How does a small protein grip a patch that is both oily and charged? This site on the bacterial manganese transport regulator is mostly helical, with leucines, isoleucines and a valine lying among glutamates and arginines. A binder must cover the hydrocarbon without stranding the charges. Every structure here is computed, and every verdict on binding comes from a prediction, not a measurement.

Target: MARATLSDAIQDYLREIYKLSGTAERVSTTALARGMGVSAASASAMVKKLAVLGLVEHAPYRGVTLTGDGERVALEVTRHHRLLELYLAQTLGIAVDEVHAEADRLEHVLSDELEARIDEALGFPTHDPHGDPIPDANLEWPDGS

Starting binder: QSMSRLEIYQRLLEALKAMKERLREEGGEPGSEELMEYIDEFEERVEEMMEEAMEEEEAEEEQ

Backbone model:
Amino acid sequence: MARATLSDAIQDYLREIYKLSGTAERVSTTALARGMGVSAASASAMVKKLAVLGLVEHAPYRGVTLTGDGERVALEVTRHHRLLELYLAQTLGIAVDEVHAEADRLEHVLSDELEARIDEALGFPTHDPHGDPIPDANLEWPDGS
Amino acid sequence: QSMSRLEIYQRLLEALKAMKERLREEGGEPGSEELMEYIDEFEERVEEMMEEAMEEEEAEEEQ
């Protein structure tokens, strides 16, 4: 399933699930609701939708886990967002503490094809303005963990 | 200190125009026309966002 055909909300949830997975093996719907700033009911409903789409699995004791397709999309969304943040900071001189808000506004209108050109224009960067790693075009982390 | 949304979008549009000029200098390789279309689409959306920012700035001045 292509990242660009998924709704903005689905993309944002997958990014958050991936982020939470990196800090704990178990992602609860409560933690996800907190991270997304939504109600537990809204988070639960979205998790069910993600499961129907084959992007997550949800089990009572394991919580929410990404499928292979879900992880791929989450990494693509993460790469998309972080490349845009770096472009805004480095090329346009936007303050680092302001780039996240502008990246959020622009990321859903930025094509994957233009993202690839931006990646090239930046010299295939490995880290964003906050020092966070950027997945490369093969969705691999720069330090090869 | 912080850059206004209008200034951000103006700089973004300038950077996109420079990117298109560089693509033209590269000799029109296969796929560059398609990339040009993606840049044009992004510019259109940025121009819409810029208009929204101008309207918000005008409303604030009237207060």

The binder presents two helices and has 63 residues, so any higher number below belongs to the target. Each step mutates the working design, the best so far, which changes only where noted.

The first step, I8S+Y38V+F42W, gives a far poorer predicted binder, with no reliable pose. In the starting design, Ile8 on helix 1 rests against Ile94 and Glu102. On helix 2, Tyr38 hydrogen-bonds to Glu113 and Phe42 covers Leu106, Val109, Leu110 and Leu114. Serine offers less hydrocarbon, valine has no polar tip and tryptophan needs more room, so any could be responsible.

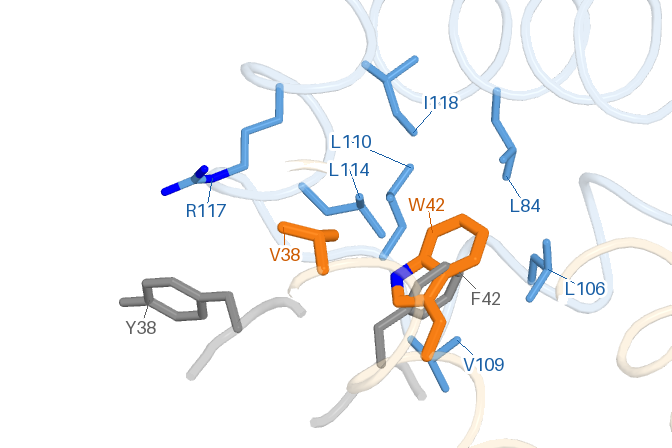
F42W and Y38V near Leu106, Val109, Leu110 and Leu114, with old side chains gray, new ones orange and target residues blue. Throughout, dashed lines are the polar contacts of just the one model drawn; the text counts only contacts that most of the models share.

With R5E+R11L+L23V, computed binding drops sharply and the binder's placement becomes uncertain. These helix 1 positions originally touch Arg105, the Leu92 backbone and Arg117, respectively. Glutamate looks a natural partner for Arg105, but it could also repel nearby Glu102, and leucine cannot make Arg11's hydrogen bond.

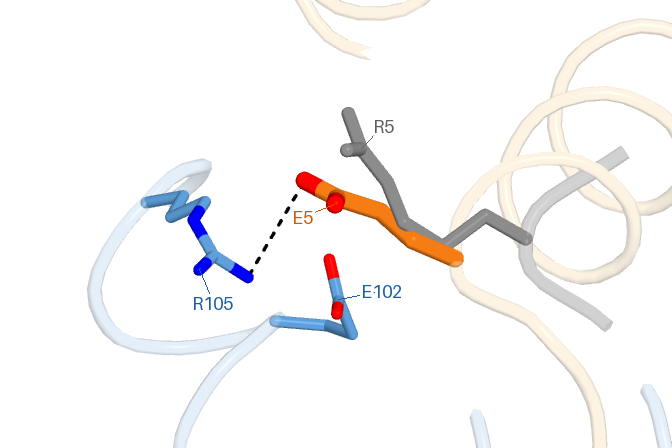
R5E beside the target's Glu102 and Arg105.

M3R+I8L+Q10K+Y38H leaves computed binding about level and is not kept. Leu8 trades Glu102 for Leu92 while holding Ile94, and His38 hydrogen-bonds to Ser111 instead of Glu113. Arg3 and Lys10 make no lasting contact. Elsewhere, Ser2 lets go of Glu98, Arg5 of Arg105 and Leu12 of Leu106, so gains and losses may cancel.

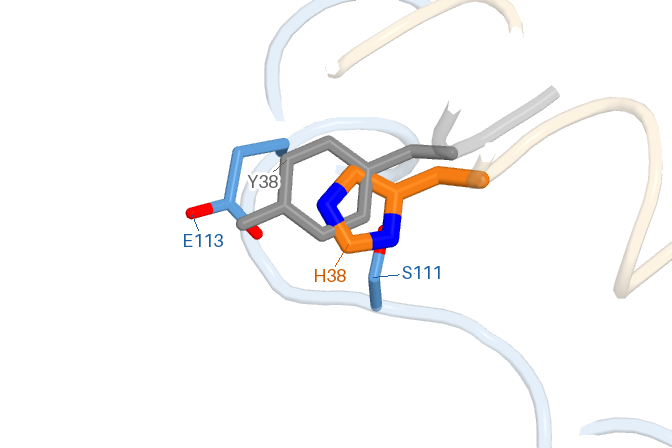
Y38H with Ser111 and Glu113.

M3K+R5I+L23R is predicted to destabilize the complex severely, leaving no trustworthy pose. Met3, in the opening loop, only grazes the target. Isoleucine removes the positive charge near Glu102, while Arg23 puts one where leucine lay against Arg117, a plausible source of repulsion.

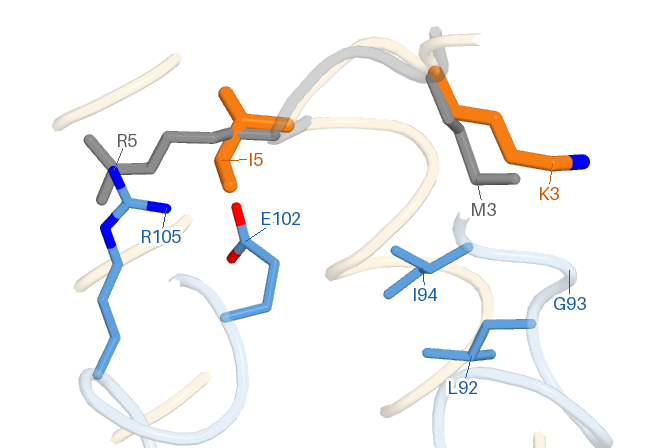
M3K and R5I near Leu92, Ile94, Glu102 and Arg105.

A15M+E26W+Y38N+R45K is computed to be highly unfavorable, again without a dependable structure. Tryptophan cannot replace the salt bridge from Glu26 on helix 1 to Arg117, and asparagine may be too short for Tyr38's contacts. Methionine adds bulk where Ala15 skims Tyr87, Thr91 and Leu92. Lysine preserves the charge of Arg45, which lies on Val109.

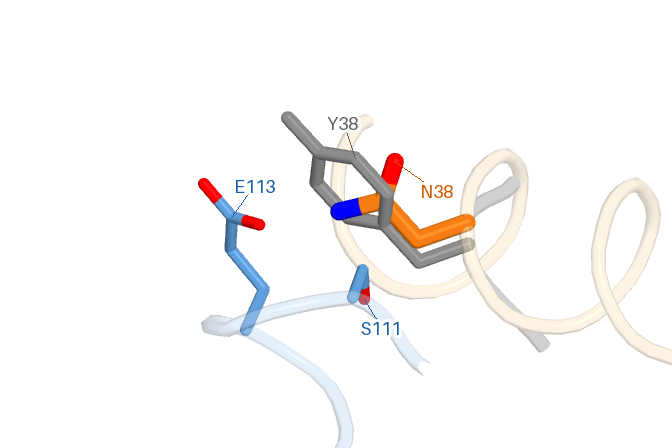
Y38N with Ser111 and Glu113.

Next, E26S+I39L+F42M is expected to hurt badly, and no clear docking emerges. The Glu26 charge goes again, and helix 2 changes shape where Ile39 and Phe42 meet Leu114. Methionine is greasy, but a flexible chain may cover this patch less well than a flat ring.

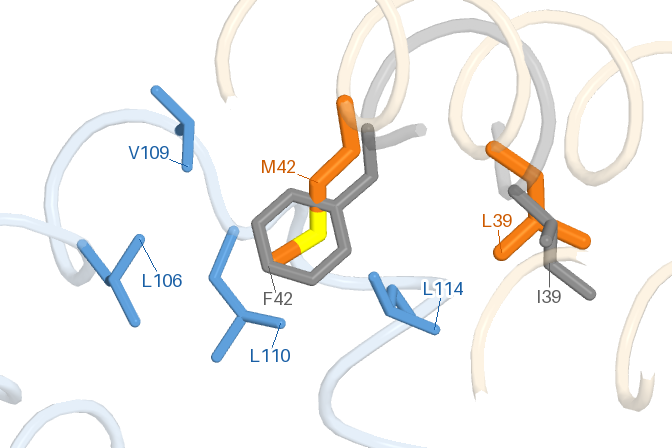
F42M and I39L by Leu106, Val109, Leu110 and Leu114.

L23E+Y38Q+I39L makes a poorer predicted binder, though it still docks. Glu23 forms a salt bridge with Arg117, Leu39 keeps Leu114, and Gln38 shifts the hydrogen bond from Glu113 to Ser111. Meanwhile, Ser2 and Tyr9 lose their hydrogen bonds to Glu98 and Glu102. A new ion pair does not guarantee a net gain.

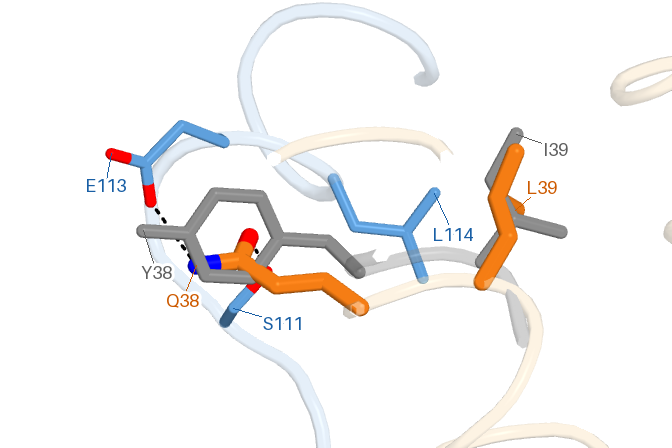
Y38Q and I39L beside Ser111, Glu113 and Leu114.

Computed binding falls steeply with L16N+L23M+F42V, and the pose is unresolved. Valine probably covers much less of the hydrophobic patch than Phe42 does. Asparagine brings a polar amide to where Leu16 on helix 1 brushes Leu114, while methionine is a milder change beside Arg117.

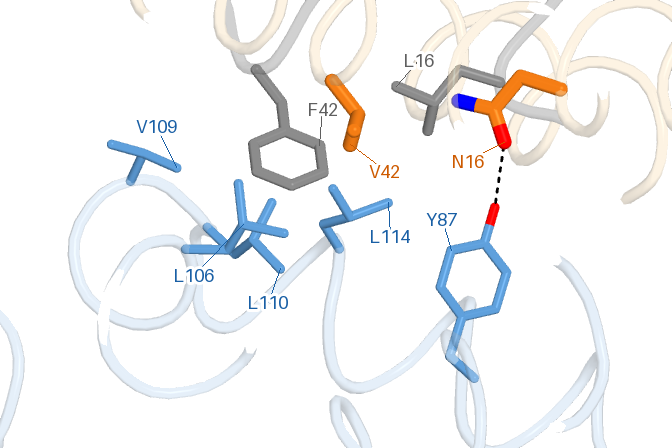
F42V and L16N near Tyr87, Leu106, Val109, Leu110 and Leu114.

I8F+Y9K+A15G+L35R is computed to be very unfavorable, with no convincing complex. Phenylalanine may crowd Ile94, lysine replaces the Tyr9 that bonds to Glu102, and glycine tends to loosen a helix. On helix 2, arginine brings positive charge to where Leu35 contacts Leu114 and Arg117.

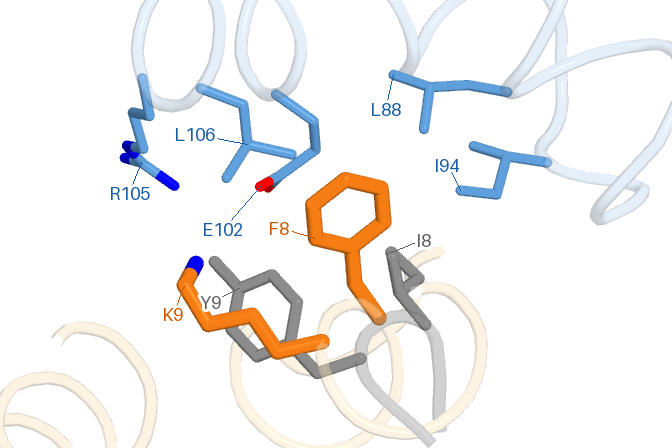
I8F and Y9K near Leu88, Ile94, Glu102, Arg105 and Leu106.

S2H+M19V+R22Q+E26Q yields a much poorer predicted binder, this time with a readable pose. His2 keeps the hydrogen bond to Glu98, and Met3 gains Ile94. Further along helix 1, however, Met19's packing against Leu114 and Arg117 shrinks to a glancing touch of Arg117, and neither glutamine holds the target. Losing both that packing and the Glu26 salt bridge likely explains the decline.

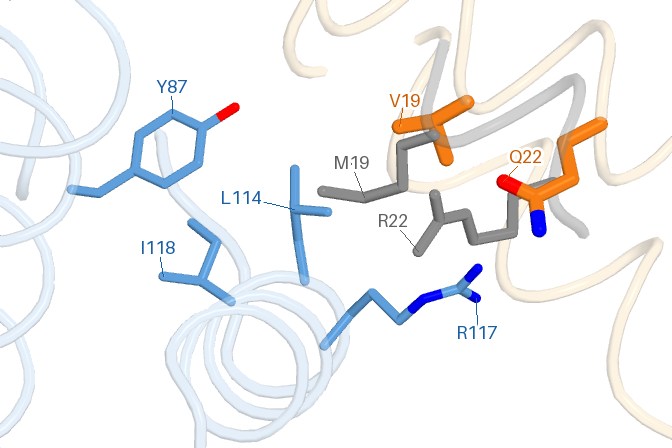
M19V and R22Q near Tyr87, Leu114, Arg117 and Ile118.

R5K+R22E+L35V+I39G is predicted to destabilize the complex greatly, and its arrangement is uncertain. Lysine keeps the charge at position 5, and glutamate could suit Arg117, which Arg22 only grazes. But shrinking Leu35 and Ile39 strips hydrocarbon from around Leu114, and glycine may weaken helix 2.

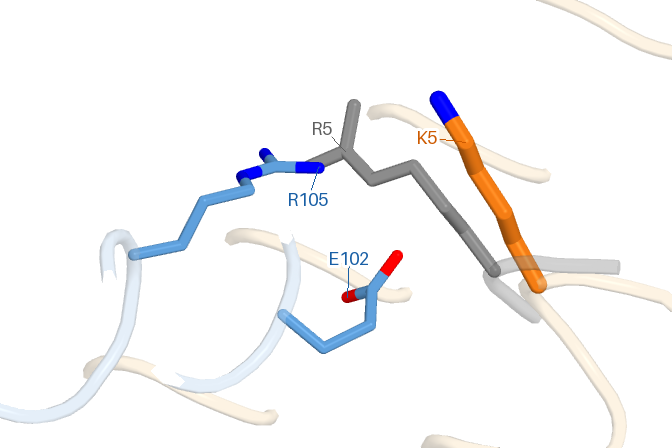
R5K beside Glu102 and Arg105.

S2A+L12F+L16F+R45M sends computed binding far down, with no credible pose. Alanine lacks the hydroxyl that bonds to Glu98, and methionine removes the charge over Val109. The new rings on helix 1 may be too bulky where Leu12 meets Leu92 and Leu106 and where Leu16 approaches Leu114.

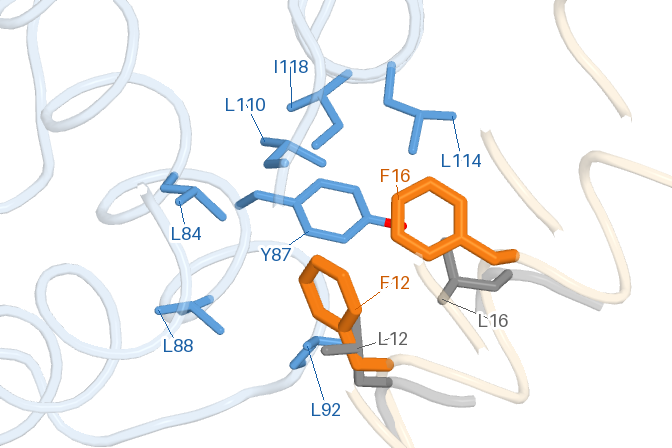
L12F and L16F near Tyr87, Leu88, Leu92, Leu110 and Leu114.

R5K+R11P+A15L+R45H is expected to hurt a great deal, and the binder finds no settled position. Proline is a natural suspect, since it disrupts helices and forfeits Arg11's bond to the Leu92 backbone. Leucine may also crowd the space around Ala15, while the residues facing Arg105 and Val109 both get shorter.

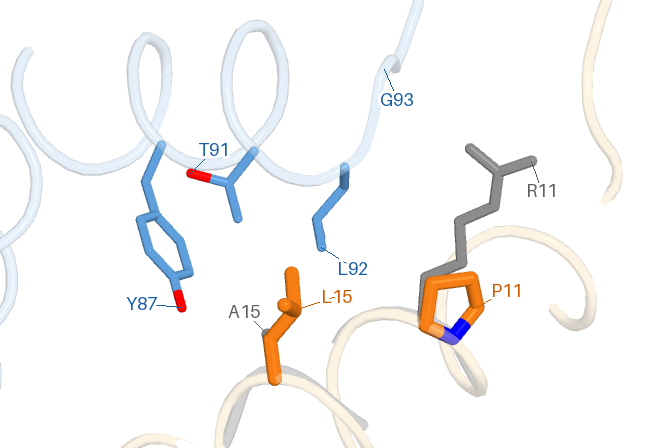
A15L and R11P near Tyr87, Thr91, Leu92 and Gly93, with the variant overlaid on the earlier design's pose.

R22E+L23V+Y38H+M49L is a better predicted binder and becomes the working design. Glu22 forms a salt bridge with Arg117, replacing a like charge with an opposite one, while Val23 largely withdraws from that arginine. His38 retains tyrosine's packing and its hydrogen bond to Glu113, and Leu49 on helix 2 takes over methionine's contacts with Arg105 and Leu106. Tyr9 gains packing against Glu102, though Leu12 leaves Leu106. The salt bridge is an appealing explanation, but no mutation is tested alone. R22E and L23V both appeared in much poorer predicted binders, so their companions evidently matter.

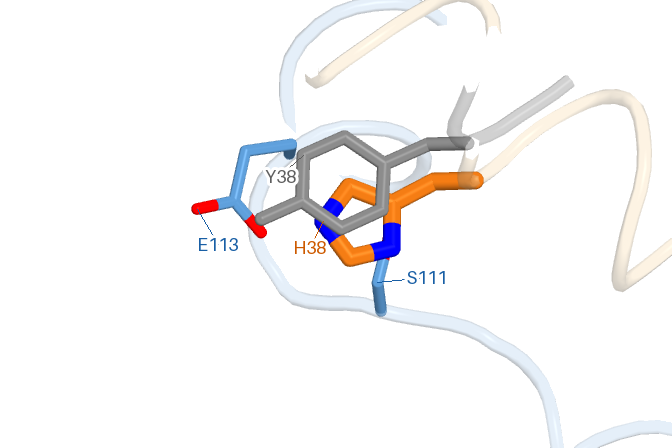
Y38H with Ser111 and Glu113.

On this new background, F42W+R45F+L49T is computed to be strongly unfavorable. Trp42 keeps phenylalanine's contacts, reaches Leu84 and Ile118, and hydrogen-bonds to the Leu106 backbone. Phe45 spreads across Arg105, Leu106 and Val109, and Leu12 regains Leu106. Against that, Arg45's hydrogen bond to the Arg105 backbone is gone, and Thr49 loses hold of the target. Those losses may contribute, but the contacts do not readily explain so large a fall.

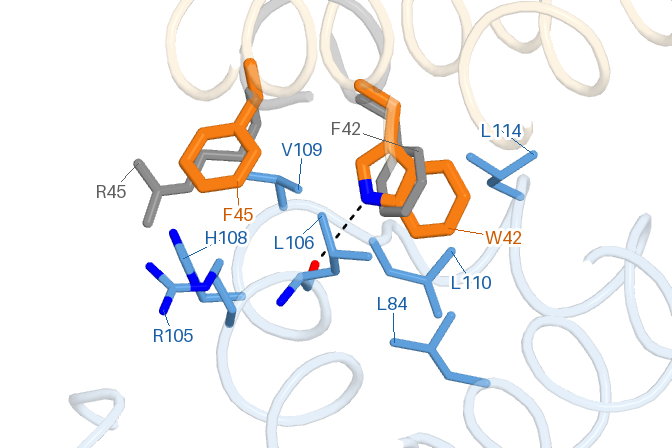
F42W and R45F near Leu84, Arg105, Leu106, Val109, Leu110 and Leu114.

Q1S+I8L+R45K is predicted to stabilize the complex, and all three mutations join the working design. Leu8 adds Leu92 while retaining Ile94 and Glu102. Lys45 gives up the backbone hydrogen bond but lays its hydrocarbon stem on Leu106 as well as Val109. Met19 picks up Tyr87, and position 1 stays free of steady contact. Better hydrophobic coverage is a reasonable inference, although I8L and R45K each appeared earlier in combinations with no predicted gain.

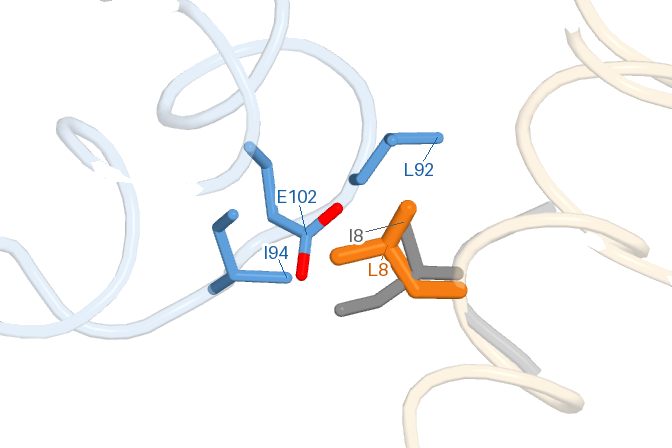
I8L with Leu92, Ile94 and Glu102.

E7T+E33K+M50F leaves computed binding essentially unchanged and is not adopted. Position 7 on helix 1 and positions 33 and 50 on helix 2 make no sustained target contact before or after, which fits the neutral result.

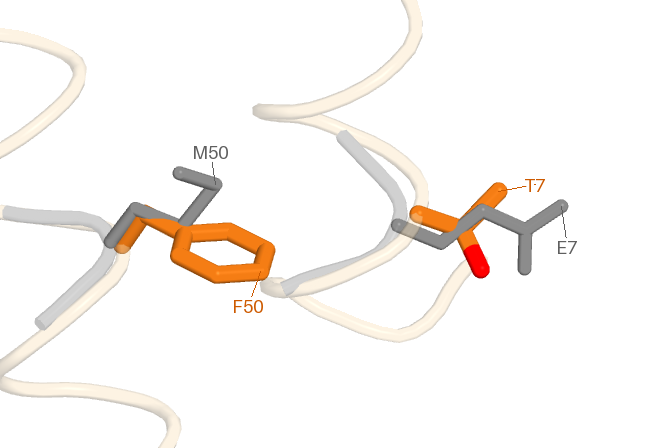
E7T and M50F, with no target residue close enough to draw.

The best design overall carries Q1S+I8L+R22E+L23V+Y38H+R45K+M49L. It is a far better predicted binder than the start, with a confidently modelled interface.

Final binder: SSMSRLELYQRLLEALKAMKEEVREEGGEPGSEELMEHIDEFEEKVEELMEEAMEEEEAEEEQ

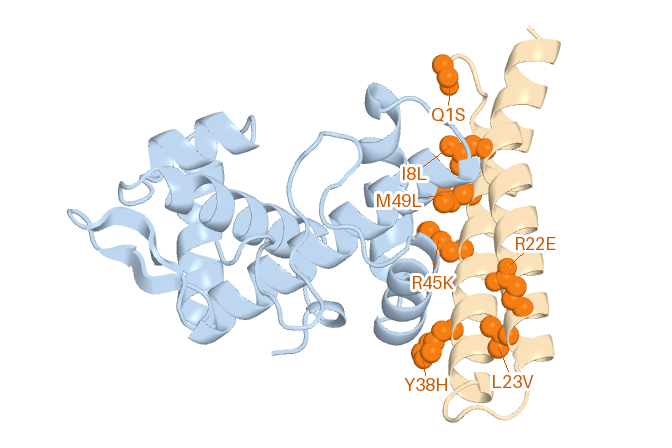
The final complex, with the target pale blue, the binder pale orange and side chains that differ from the start as orange spheres.

For this target, the predictions favor a closely fitted hydrophobic center. Phe42 covers Leu106, Val109, Leu110 and Leu114, supported by Met19 and Leu35 around Leu114 and by Lys45 and Leu49 around Leu106. Leu8 and Leu12 extend the packing to Leu92, Ile94 and Leu88. Around that center, they favor matched polar partners: glutamates at 22 and 26 for Arg117, histidine at 38 for Ser111 and Glu113, Arg5 and Tyr9 for Glu102, and Arg11 for the Leu92 backbone.

Because the mutations come in groups, the warnings are provisional. Every combination that replaces Phe42, Glu26 or Arg5 is a far poorer predicted binder. The predictions also argue against glycine or proline in the helices, extra bulk at 12, 15 and 16, added positive charge facing Arg117, and trimming the side chains that cover Leu114.